# A nanobody interface with the regulatory protein VirG

The starting design was a nanobody modelled across a loop and neighbouring strands of VirG, a regulatory protein from Hyphomicrobiales. Every structure and effect described here was computed, and none rests on a binding measurement.

Target sequence: MALEAAGEEIIGFEDWKLNLSRRQLLDPEGVEVELTTGEFDMLTTFARHAGRVLTRDVLMELTRGRNLEAFDRTIDAQIVRLRRKIETDPKKPQFIKAVRGVGYVFTAKLD

Starting nanobody: EVQLVESGGGQVETGGSLRLSCQASGSISSLNLMAWFRQRPGKEREFVATILIGSNYLTYGSSVKGRFTISRDNAKSTVYLQMNSLKPEDTAVYYCYALSDDSDSWGQGTQVTVSS

A model of the two together, with the target as the first chain:
Amino acid sequence: MALEAAGEEIIGFEDWKLNLSRRQLLDPEGVEVELTTGEFDMLTTFARHAGRVLTRDVLMELTRGRNLEAFDRTIDAQIVRLRRKIETDPKKPQFIKAVRGVGYVFTAKLD
Amino acid sequence: EVQLVESGGGQVETGGSLRLSCQASGSISSLNLMAWFRQRPGKEREFVATILIGSNYLTYGSSVKGRFTISRDNAKSTVYLQMNSLKPEDTAVYYCYALSDDSDSWGQGTQVTVSS
């Protein structure tokens, strides 16, 4: 068995591939989408908790807060930036949806 | 815009069971998600359980996992919360929630009171 296959953790959703070992995101066409450290950690958190409604406080705890940039210190701002990279229409998101007054939920279908 | 009506709340002793129902005004098969939330006295509204409608994927809050079960009946446009092994800390108003591509909806809530 190849060592690389045994060491890689990949989460697939709707034909995207989130490679946790390489910290790499591939879109459905196999093209790499570059994420900042904070964006990658946020997406990983959502994919690991698909279907679970996560409050801002829980998202901050799960991402450890430290990966948020000074200009993007709010969870909302980081989600806006992430949506611009992974949603077909960020104004009508299909993967990361808001639950008004509560938080956010990842509704993408895992492969 | 779907409208939601909860029922099945009431008073029950510690260790007892209740089944909550949430009837939607239209078909639930096209929704993204239906969920139960609760608001305990003096606390913020918190997540209890979800069902992702398309995949039938279920998730639970840590304090209820193993005791509560979310399920659905598409023919009746209804989602259920079976609540077993109830504890006084489960006392709360329970809210049904539905999420679609374009909107979300909350029910008006149903009170659950667990006495010792």

Residues are numbered sequentially along each chain, not by an antibody scheme. The binder's CDR2, with framework residues Phe37 and Phe47, covered the target loop from Ala50 to Val53. CDR1, CDR3 and framework Trp106 lay against the target's strands, while the binder's Asp101 and Asp104 formed salt bridges with target Lys97 and Arg100, respectively.

Each design was made from, and compared with, the parent sequence, meaning the best one up to that point.

## The strand surface and adjoining loop

The first design, L33E with Y97M, was predicted to weaken binding greatly. In the parent, Leu33 of CDR1 had rested on target Val105, and Tyr97 of CDR3 on target Val99. The variant could not be placed reliably on VirG. A charge beside valine and the loss of an aromatic ring were both plausible causes.

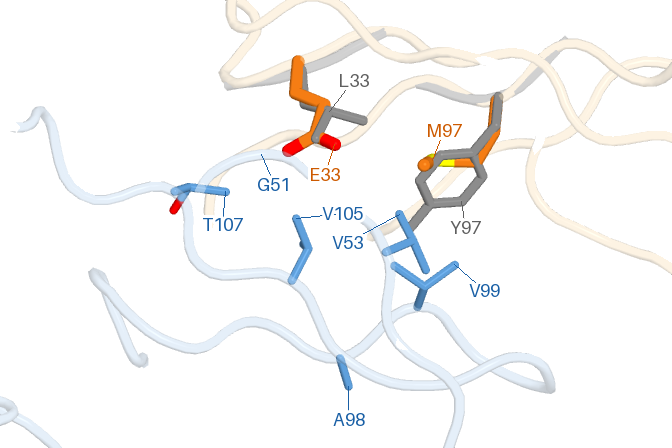
L33E and Y97M near target Val99 and Val105, with old side chains gray, new ones orange and target residues blue. Here and below, any dashes link polar atoms that lie close in one sampled model; the description keeps to bonds found in a majority of the models.

Pairing L33E with Y57F also lowered predicted affinity sharply and left the binding mode uncertain. Tyr57 of CDR2 had lain against target Ala50, and phenylalanine removed only its hydroxyl. Suspicion therefore fell on the glutamate, although it was never tested alone.

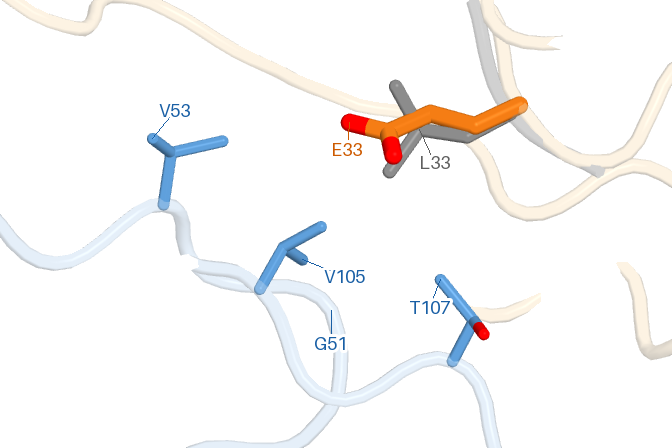
L33E shown with target Gly51, Val53, Val105 and Thr107.

T59F with D104T was far inferior by the score, and no dependable complex emerged. Thr59 of CDR2 had touched target Gly51 and Arg52 and hydrogen-bonded to the Gly51 backbone. A phenyl ring may have been too large there, while threonine at 104 removed the charge that had paired with target Arg100.

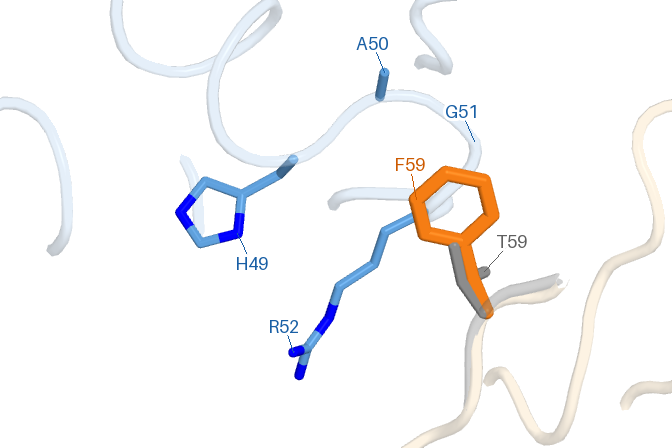
T59F beside the target stretch from His49 to Arg52.

The CDR2 substitutions T50L and L52F were together predicted to be very harmful. Thr50 had hydrogen-bonded to the backbone of target Gly51, and Leu52 had contacted that glycine and target Thr107. The new pair removed a hydroxyl and added bulk, perhaps crowding the loop, and its placement was unresolved.

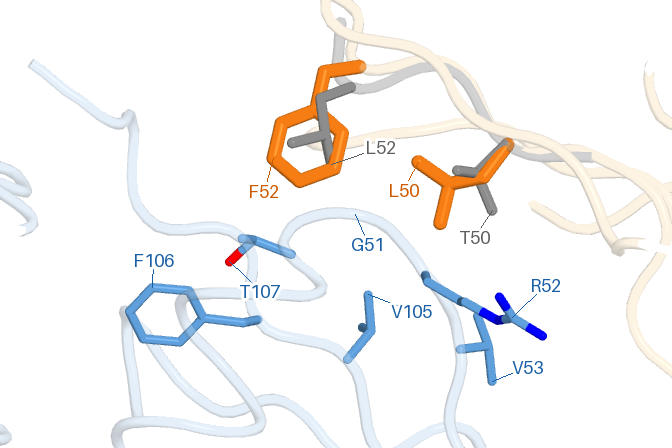
T50L and L52F with target Gly51, Arg52, Val53 and Thr107.

L99V alone caused a large decrease in predicted affinity. Leu99 of CDR3 had lain against target Lys97, whose long hydrocarbon stem can support nonpolar packing. Valine is shorter and branches closer to the backbone, so it may have missed that contact or disturbed CDR3. No trustworthy model was available to distinguish these possibilities.

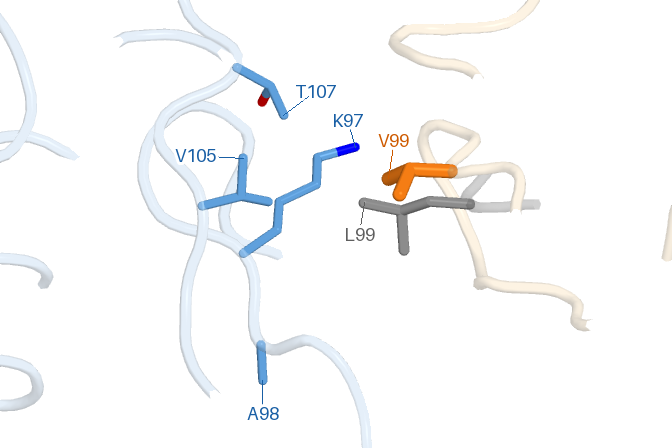
L99V near target Lys97, Ala98, Val105 and Thr107.

Y97N with L99I likewise scored far below the parent, without a settled orientation. Asparagine put a small polar group where tyrosine had covered target Val99. Isoleucine kept leucine's size at the contact with target Lys97 but shared valine's early branching. Shape may thus have mattered at 99, though the asparagine could have explained the loss by itself.

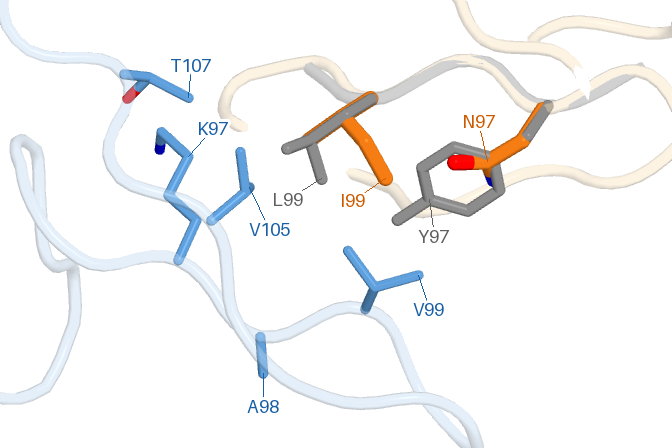
Y97N and L99I with target Lys97, Ala98 and Val99.

L52A with G54T was predicted to be harmless, scoring about level with the parent. Ala52 lost leucine's contact with target Thr107 and only grazed Gly51, while neither residue at 54 engaged VirG consistently. The binder's Asn32 reached Thr107 instead, perhaps compensating. Its Asp101 exchanged the salt bridge to target Lys97 for a backbone hydrogen bond, and its Phe47 and Thr59 lost some packing on the target loop. The parent was retained.

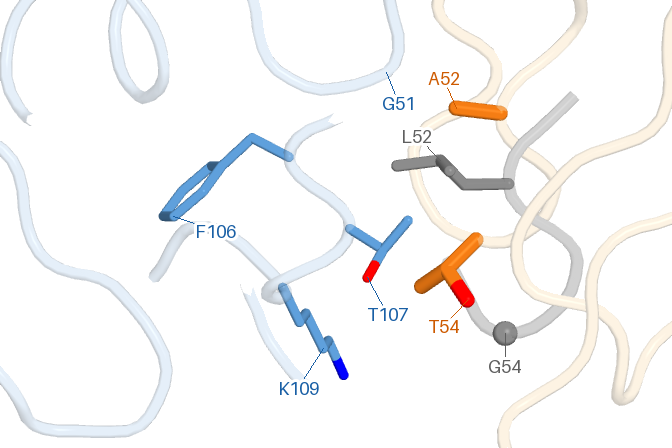
L52A and G54T with target Gly51, Phe106, Thr107 and Lys109.

The combination of Y97K and D104F was predicted to weaken binding severely and gave no credible docking. It brought a positive charge to the position facing target Val99 and removed the negative partner of target Arg100. Either change could have been costly beside this basic residue.

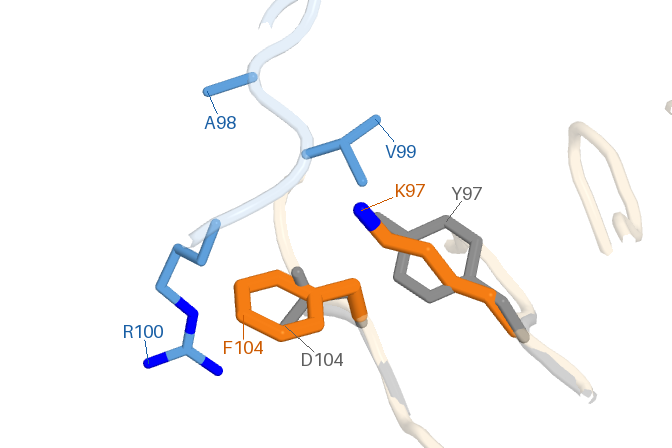
Y97K and D104F near target Ala98, Val99 and Arg100.

With L33R and Y97K, predicted affinity decreased plainly, though less steeply. Both substitutions replaced residues that had packed on target valines, Val105 and Val99, with long cations. The complex was again uncertain, so the contacts did not explain the milder loss.

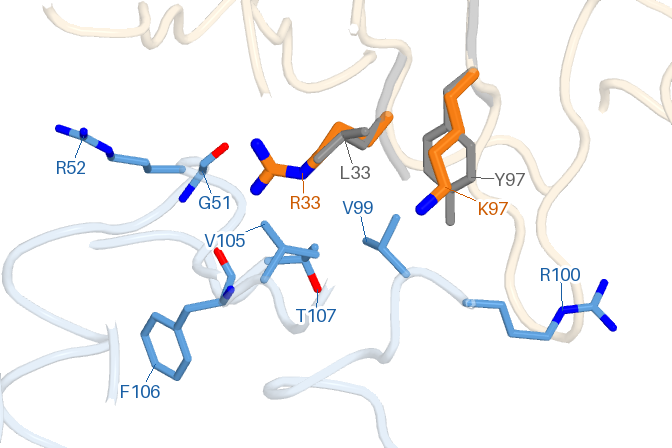
L33R and Y97K with target Val99, Arg100 and Val105.

## The Gly51 loop and the Arg100 edge

T59A was predicted to be helpful and became the new parent. Alanine gave up the hydrogen bond to target Gly51 but still packed against Gly51 and Arg52, and the binder's Tyr57 gained contact with target Leu110. The smaller side chain may have let CDR2 settle differently. In this setting the hydroxyl was dispensable.

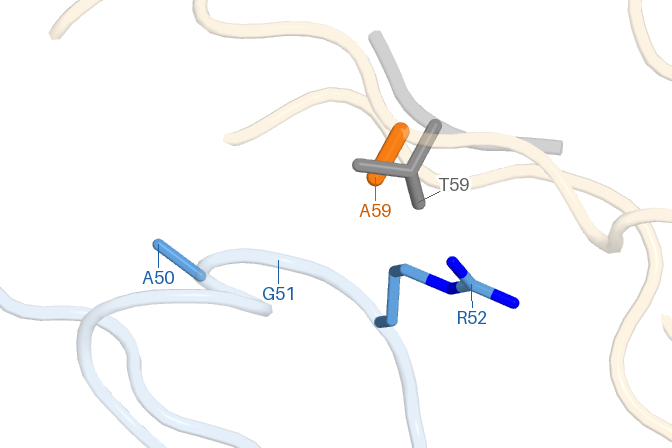
T59A beside target Ala50, Gly51 and Arg52.

Adding S100G and D104E in CDR3 increased predicted affinity again, and both were carried forward. Ser100 had made no lasting contact, and Gly100 only brushed target Lys97. Glu104, a methylene longer than aspartate, kept the salt bridge to target Arg100 while also packing against it and hydrogen-bonding to its backbone. The binder's Asp101 lost its salt bridge to Lys97. Longer reach and a more flexible loop could each have contributed, but they were not tested separately.

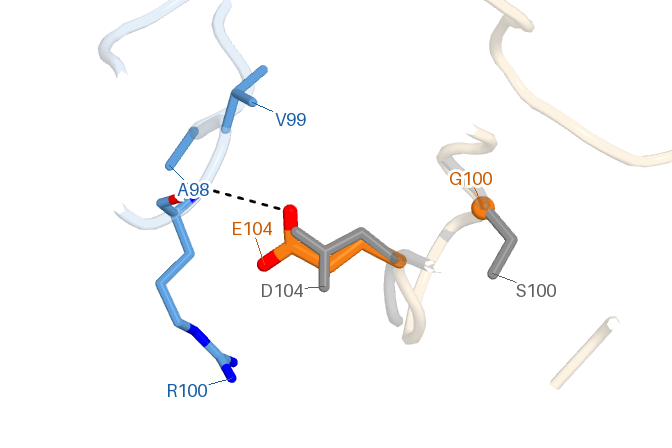
S100G and D104E with target Ala98, Val99 and Arg100.

Y57D left predicted affinity essentially unchanged and was not kept. Tyrosine had contacted target Ala50 and Leu110, whereas aspartate only skimmed Leu110. Meanwhile, the binder's Asp101 gained a backbone hydrogen bond to target Lys97. The aromatic ring at 57 was apparently not essential.

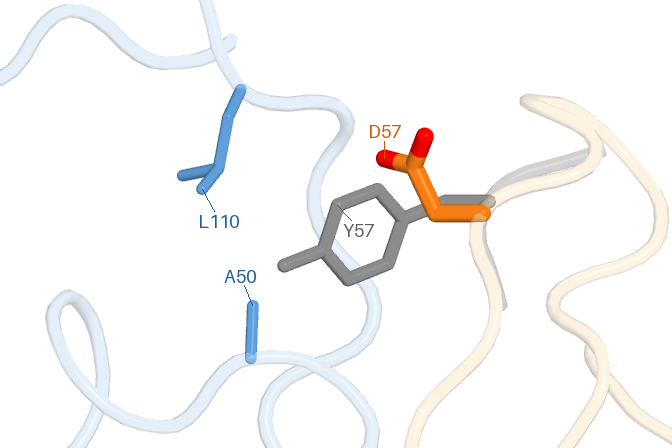
Y57D with target Ala50 and Leu110.

Y57I with A59T was superior by the score and became the parent. Ile57 gave up target Ala50 but kept a nonpolar contact with Leu110, and the restored Thr59 regained its hydrogen bond to target Gly51. Elsewhere in the binder, Leu33 shifted from target Val105 to Gly51, Asn32 reached Thr107 and Phe37 reached Val99. The binder's Thr50 and Ser55 lost packing on target Gly51 and Lys109, respectively. Because removing Thr59 had helped earlier, the preference at 59 may have depended on its neighbour at 57.

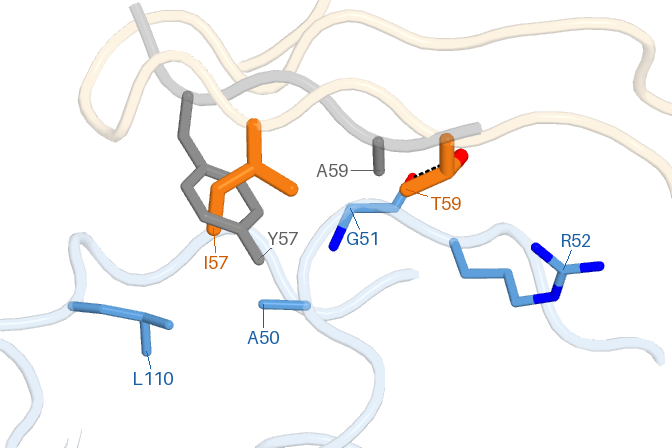
Y57I and A59T with target Ala50, Gly51, Arg52 and Leu110.

## Around Thr107 and Lys97

N32S with L52Y was predicted to be strongly harmful, and no convincing arrangement was found. Asn32 of CDR1 had touched target Lys97 and Thr107, while Leu52 sat against Ala50, Gly51 and Thr107. Serine shortened the reach at 32. Tyrosine, like the earlier phenylalanine, may have overfilled the space at 52, although neither ring was tested alone.

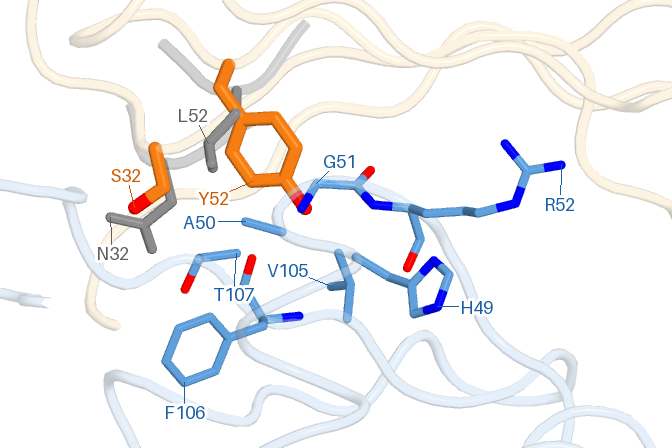
N32S and L52Y with target Ala50, Gly51 and Thr107.

N32M with D102E made no appreciable difference to the score, so the parent stood. Met32 kept the contacts with target Lys97 and Thr107 and added Gln94. Glu102 of CDR3 packed on target Lys92 and formed a salt bridge with it, where aspartate had scarcely reached. Possibly offsetting these gains, the binder's Gly100 lost a backbone hydrogen bond to Lys97, and its Asp101 no longer packed on Gln94.

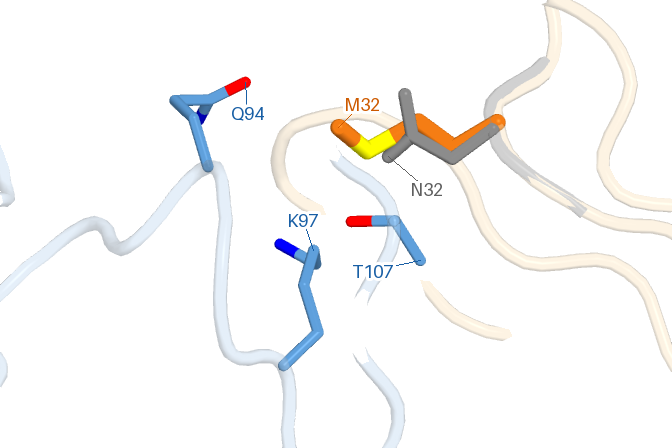
N32M near target Gln94, Lys97 and Thr107.

L52I with L99V brought a steep fall in predicted affinity and an indeterminate complex. The leucines had contacted the target's Gly51 region and Lys97, respectively. L99V had already been damaging alone in the starting design and probably sufficed here, leaving the effect of Ile52 unknown.

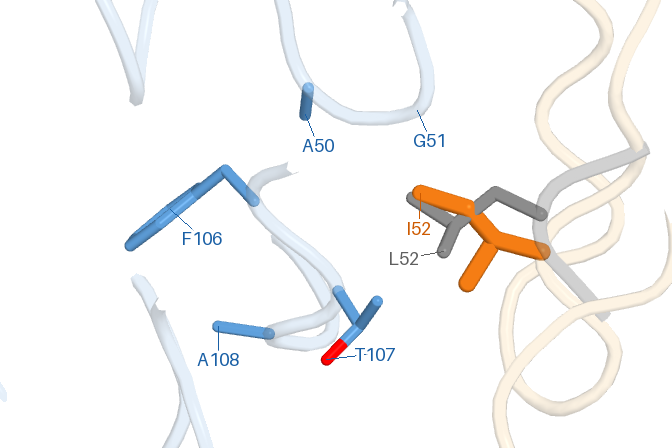
L52I with target Ala50, Gly51, Phe106, Thr107 and Ala108.

## The assembled interface

The best design carried Y57I, S100G and D104E, with position 59 returned to threonine. It was far superior to the start by the score, and its interface was modelled with confidence.

Final nanobody: EVQLVESGGGQVETGGSLRLSCQASGSISSLNLMAWFRQRPGKEREFVATILIGSNILTYGSSVKGRFTISRDNAKSTVYLQMNSLKPEDTAVYYCYALGDDSESWGQGTQVTVSS

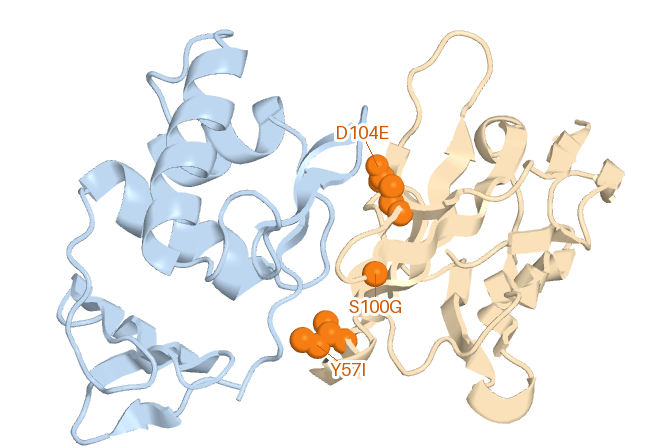
The final complex, with VirG pale blue, the nanobody pale orange and side chains that differ from the start as orange spheres.

The predictions favored nonpolar cover for the target's valines, supplied by the binder's Phe37, Phe47, Tyr97 and Trp106, with Leu33 nearby and Leu99 against target Lys97. Along the target's Gly51 loop, they favored modest side chains: Thr50, Leu52, and threonine or alanine at 59. The best combination paired Thr59 with Ile57, which met target Leu110. In CDR3, they favored Gly100 together with Glu104, an acid long enough to engage both the charge and the backbone of target Arg100.

The clearest substitution to avoid was valine at binder position 99. On the weaker evidence of paired substitutions, the predictions also disfavored charge at 33, replacement of Tyr97, aromatic rings at 52 or 59, leucine at 50 and loss of the acid at 104.